# Substitutions in a nanobody against a ComEA family DNA-binding protein

Our target is a ComEA family DNA-binding protein from Actinomycetes, or possibly one domain of it.

Target sequence: RARPARPTTGPAAGAGGGAGGSRPGTVNINTANAAALDQLPGVGPVTAEKIIAWRTQHGKFTRVDQLREVDGIGAKSYERMKDSVTVG

Starting nanobody: QVQLQESGGGLVQAGGSLRLSCAASEHLSRFSALGWFRQAPGKEREFVAAILVRLDITYYADSVKGRFTISRDNAKRTQYLQMSSLKPEDTAVYYCAAALSPEGVYEREAYDYWGQGTQVTVSS

The structures and binding effects that follow, however plausible, are computed predictions and not measurements.

1. We begin with E107S, in the nanobody's CDR3, numbering each chain sequentially. The glutamate only grazes target R6. Binding-wise, the E107S variant is predicted to be essentially unchanged. The nanobody shifts, and the serine just brushes target P11. Neither side chain seems to contribute much, and the starting design remains the running best.

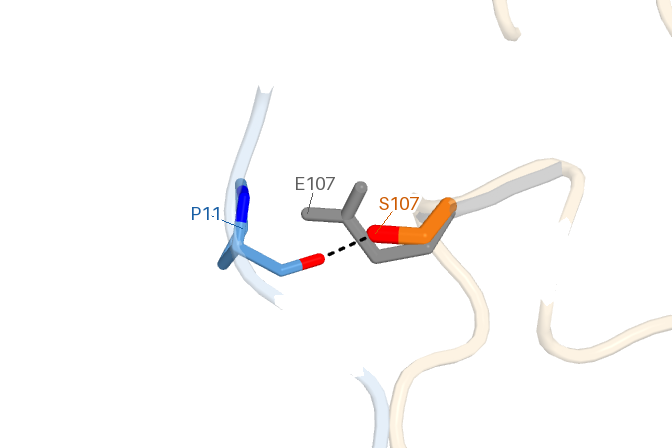
E107S near target P11, with the old binder laid onto the new pose, the old side chain gray, the new one orange and the target blue. The close-ups each come from a single predicted structure, whose polar contacts are dashed; a bond that most other predictions lack is treated as absent in the text.

2. Next is L52F, in CDR2, where the leucine makes slight contact with target A53. Seemingly, this variant's predicted affinity is lower than that of the running best. The ring lies against target E49, I52 and A53, but the nanobody moves. Making room for it may cost more than the added contacts repay, so we keep leucine.

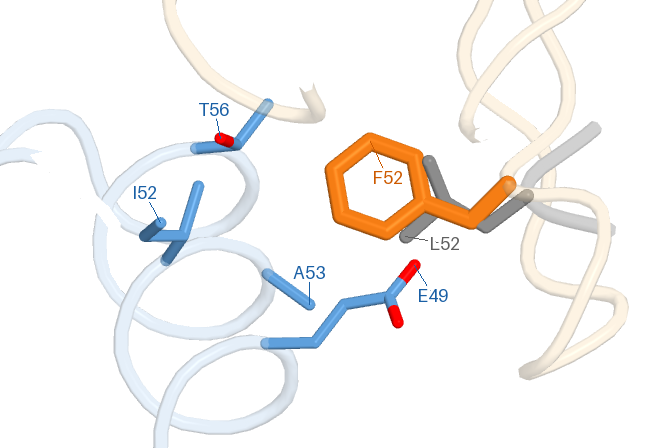
L52F with target E49, I52, A53 and T56.

3. Y59T replaces a CDR2 tyrosine that rests on target T56. Under Y59T, the interface is expected to become far weaker. No reliable binding arrangement emerges, perhaps because threonine is too short to cover the surface the ring did.

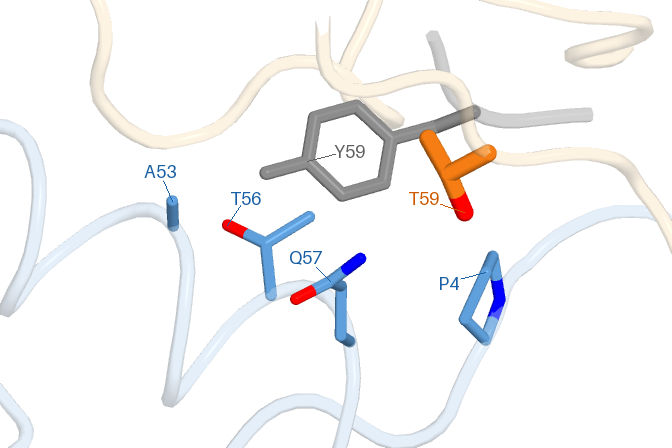
Y59T with target A53, T56 and Q57.

4. Y59F takes the same tyrosine, resting on target T56, and removes its hydroxyl. After Y59F, the computed affinity is higher. The phenylalanine meets both T56 and Q57 on the target, while binder L52 settles against target A53. This stretch of helix apparently prefers a less polar ring. We carry Y59F forward.

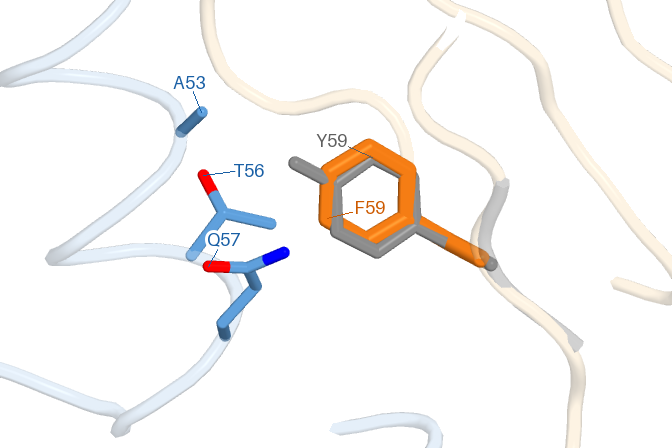
Y59F with target A53, T56 and Q57.

5. Now consider E103W, in CDR3. The glutamate touches target N33 and I52 and hydrogen-bonds to the backbone of target A34. The model's output for E103W is roughly unaltered binding. In a shifted pose, the tryptophan touches target N33, and its backbone bonds to target R55. Binder S32 and R54 gain hydrogen bonds to target E49, while binder P102 loses touch with it. Gains and losses may cancel, and the running best stands.

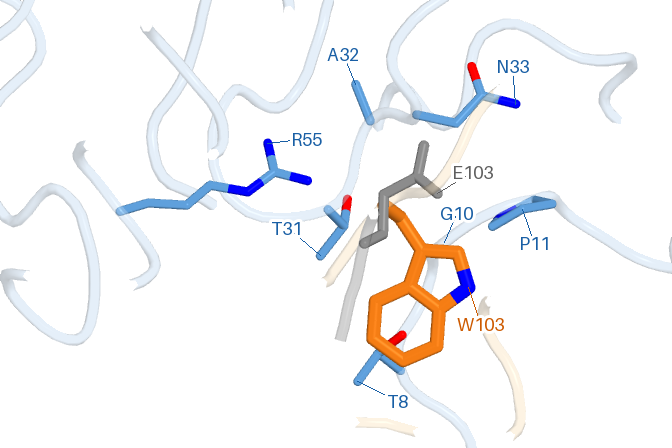
E103W with target T31, A32, N33 and R55.

6. L55I alters a CDR2 leucine lying against target E49 and K50. Binding-wise, the L55I variant is modelled as improved. Isoleucine keeps both contacts and adds target V46. As the pose adjusts, binder R54 reaches target P45, and binder I57 and F59 reach target A53. Branching nearer the backbone probably fits this helix more snugly. L55I joins Y59F in the running best.

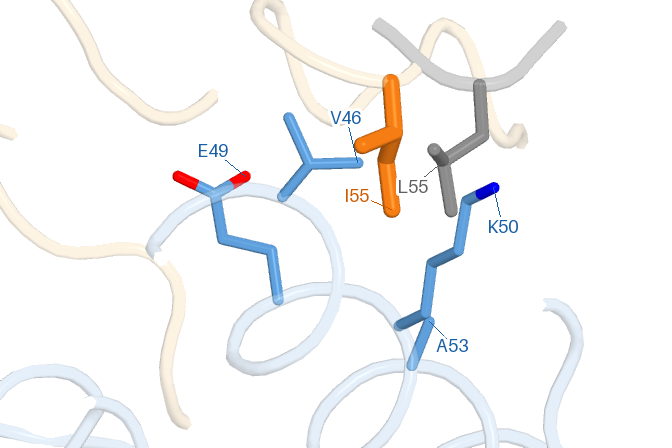
L55I with target V46, E49, K50 and A53.

7. On this background we return to E103W, with the glutamate still touching target N33 and I52 and bonded to the A34 backbone. The variant's affinity appears higher than that of the running best, by prediction. The tryptophan's contacts with target N33 and R55 recur, as does the bond from binder S32 to target E49. This time, binder L52 and the backbone of binder V53 also engage E49, although binder I57 and P102 lose some packing. L55I may have made the shifted pose more favorable, so a substitution's worth can depend on its company. We keep E103W.

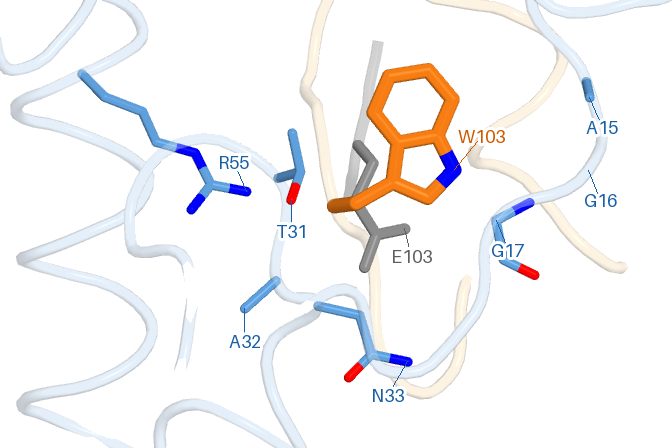
E103W with target T31, A32, N33 and R55, and the stretch from A15 to G17.

8. S32R takes us to CDR1, where the serine hydrogen-bonds to target E49. Under S32R, the modelled interface becomes much weaker. The arginine touches target A34 and forms a salt bridge with target D38, but the nanobody moves and binder S101 leaves target A35. The long side chain probably disturbs the fit more than a salt bridge can offset.

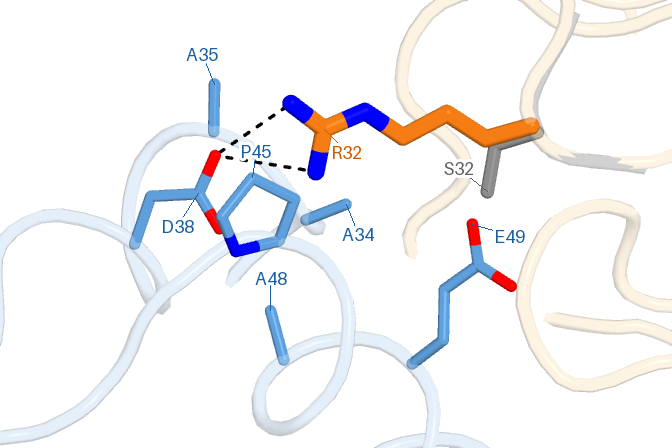
S32R with target A34, A35, D38 and E49.

9. I55N replaces the isoleucine that covers target V46, E49 and K50 and bonds to E49 through its backbone. After I55N, predicted affinity is far lower. The nanobody cannot be placed with confidence. Asparagine is similar in size but polar, and likely a poor partner for valine and the hydrocarbon stems of glutamate and lysine.

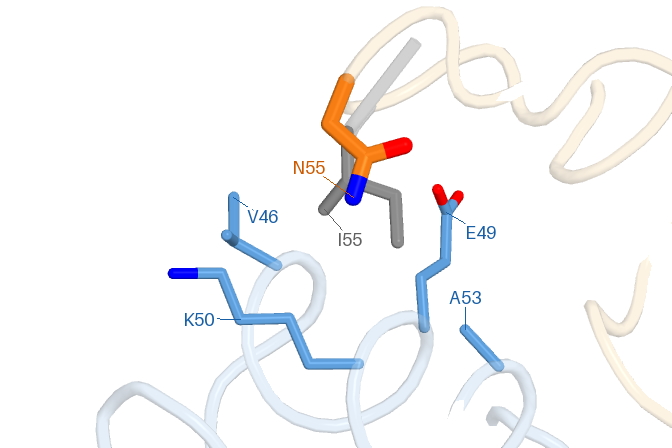
I55N laid onto the earlier design's pose, with target V46, E49, K50 and A53.

10. S32D revisits the serine bonded to target E49. Here the model reports severely impaired binding. The aspartate pairs with target R3 in an altered pose, and binder L52 and V53 both lose hold of target E49. Repulsion between the two carboxylates is a plausible cause.

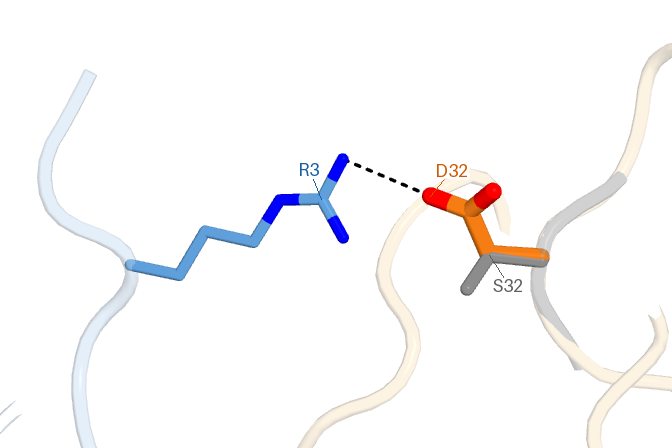
S32D with target R3, the old binder laid onto the new pose.

11. Y111D changes a CDR3 tyrosine that has no consistent contact with the target. Binding-wise, the Y111D variant is predicted to be greatly impaired. No dependable pose results, and direct contacts don't explain why. The tyrosine might support the shape of the CDR3 loop.

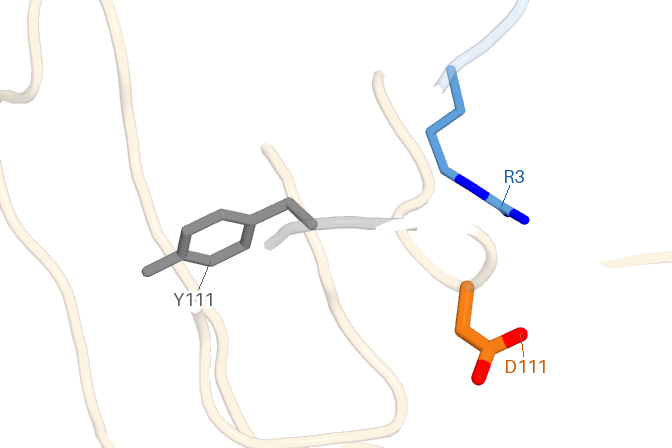
Y111D laid onto the earlier design's pose, with target R3.

12. S101T adds a methyl group to a CDR3 serine that sits against target N33 and A35. Seemingly, the variant's computed affinity is about the same as that of the running best. Threonine retains only the A35 contact, which suggests some latitude for small residues here. Serine stays.

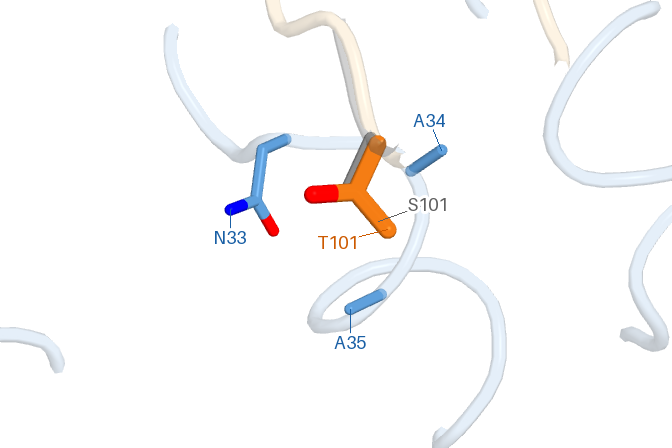
S101T with target N33, A34 and A35.

13. S32Y puts a tyrosine in place of the serine that bonds to target E49. Under S32Y, the interface is expected to weaken sharply. The model finds no convincing placement. Tyrosine also offers a hydroxyl, but on a ring probably too large for this site.

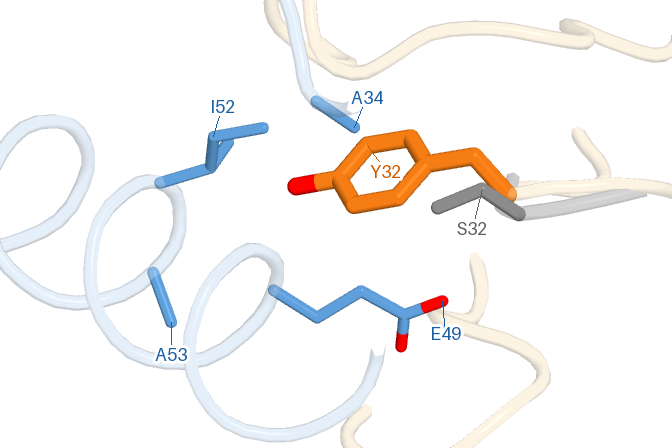
S32Y laid onto the earlier design's pose, with target A34, E49, I52 and A53.

14. P102V exchanges a CDR3 proline whose backbone hydrogen-bonds to that of target A34. After P102V, predicted affinity is much the same. Valine preserves the bond and touches target I52. The pose shifts, giving binder S101 new hydrogen bonds while breaking, among other contacts, the one between binder S32 and target E49. That looks like an even trade, and proline stays.

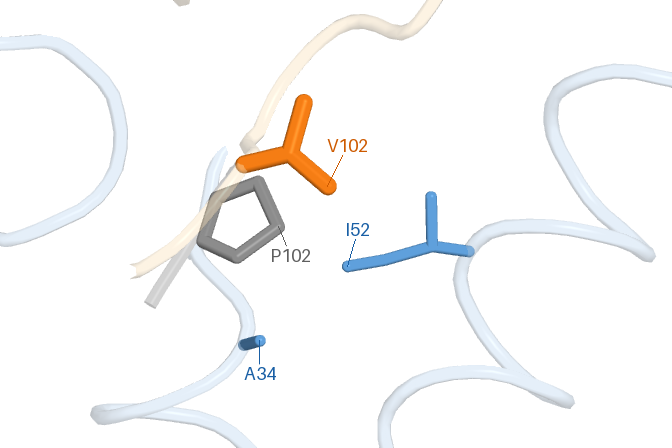
P102V with target A34 and I52.

15. I55K places a positive charge where isoleucine meets target V46, E49 and K50. The model's output for I55K is heavily impaired binding. No trustworthy pose is found. Lysine could in principle pair with target E49, but, as with asparagine, losing the compact hydrophobic side chain probably dominates. Repulsion from target K50 may add to the cost.

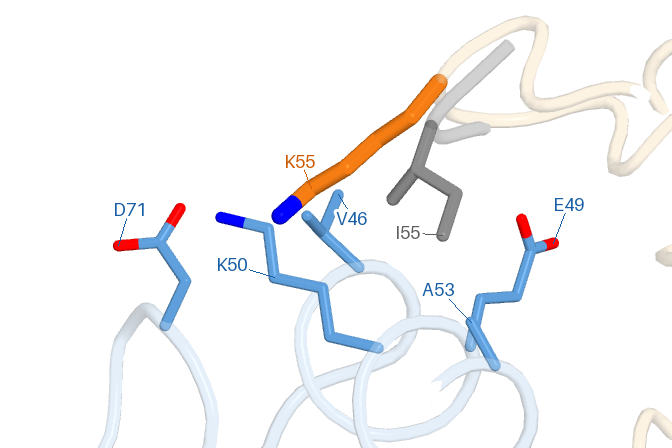
I55K laid onto the earlier design's pose, with target V46, E49, K50 and A53.

16. F59V replaces the ring that now lies over target A53 and T56. Binding-wise, the F59V variant is computed to be far worse. Its placement on the target is uncertain. Valine is hydrophobic but shaped like threonine, so the two results together suggest that this position needs a ring's reach and flat face.

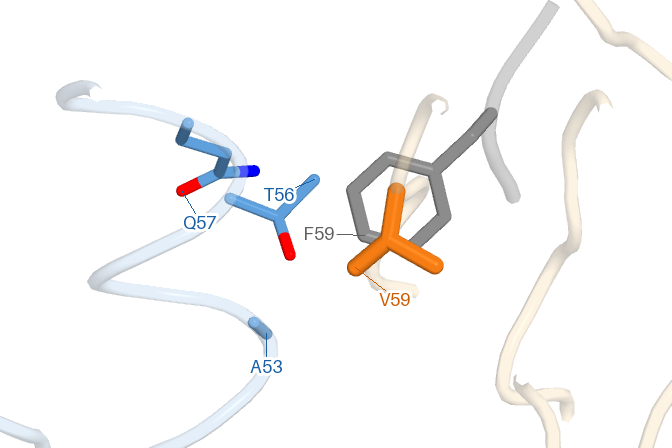
F59V with target A53, T56 and Q57.

The best design overall is Y59F/L55I/E103W, from design 7. It is predicted to bind far better than the starting nanobody, with a confidently modelled interface.

Its sequence: QVQLQESGGGLVQAGGSLRLSCAASEHLSRFSALGWFRQAPGKEREFVAAILVRIDITFYADSVKGRFTISRDNAKRTQYLQMSSLKPEDTAVYYCAAALSPWGVYEREAYDYWGQGTQVTVSS

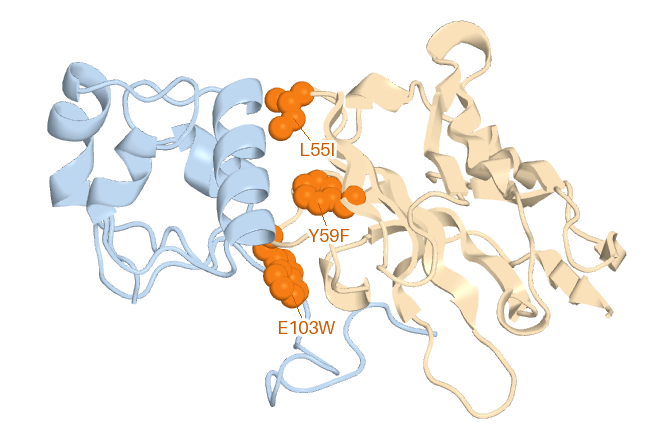
The final complex, with the target pale blue, the binder pale orange and the Y59F/L55I/E103W side chains as orange spheres.

So what does this target want? The predictions favor a binder whose CDR2 covers the target's helical surface from P45 to Q57. Target E49 is the hub, taking a salt bridge from binder R54, hydrogen bonds from the binder backbone at 53 to 55, and another from binder S32. Along that helix, the favored binder side chains are leucine over phenylalanine at 52, hydrophobic, branched isoleucine at 55, and a nonpolar aromatic ring at 59. Position 32 appears to need something small and uncharged, perhaps more than it needs the hydrogen bond itself.

In CDR3, binder residues 101 to 103 meet target N33 to A35, while binder V105 and Y106 lean on target T56. Threonine at 101 and valine at 102 are tolerated, and tryptophan at 103 is favored only once isoleucine occupies 55.

The predictions argue against bulk or charge at binder position 32, polar or charged residues at 55, short side chains at 59, and aspartate in place of Y111, even though that tyrosine has no steady hold on the target.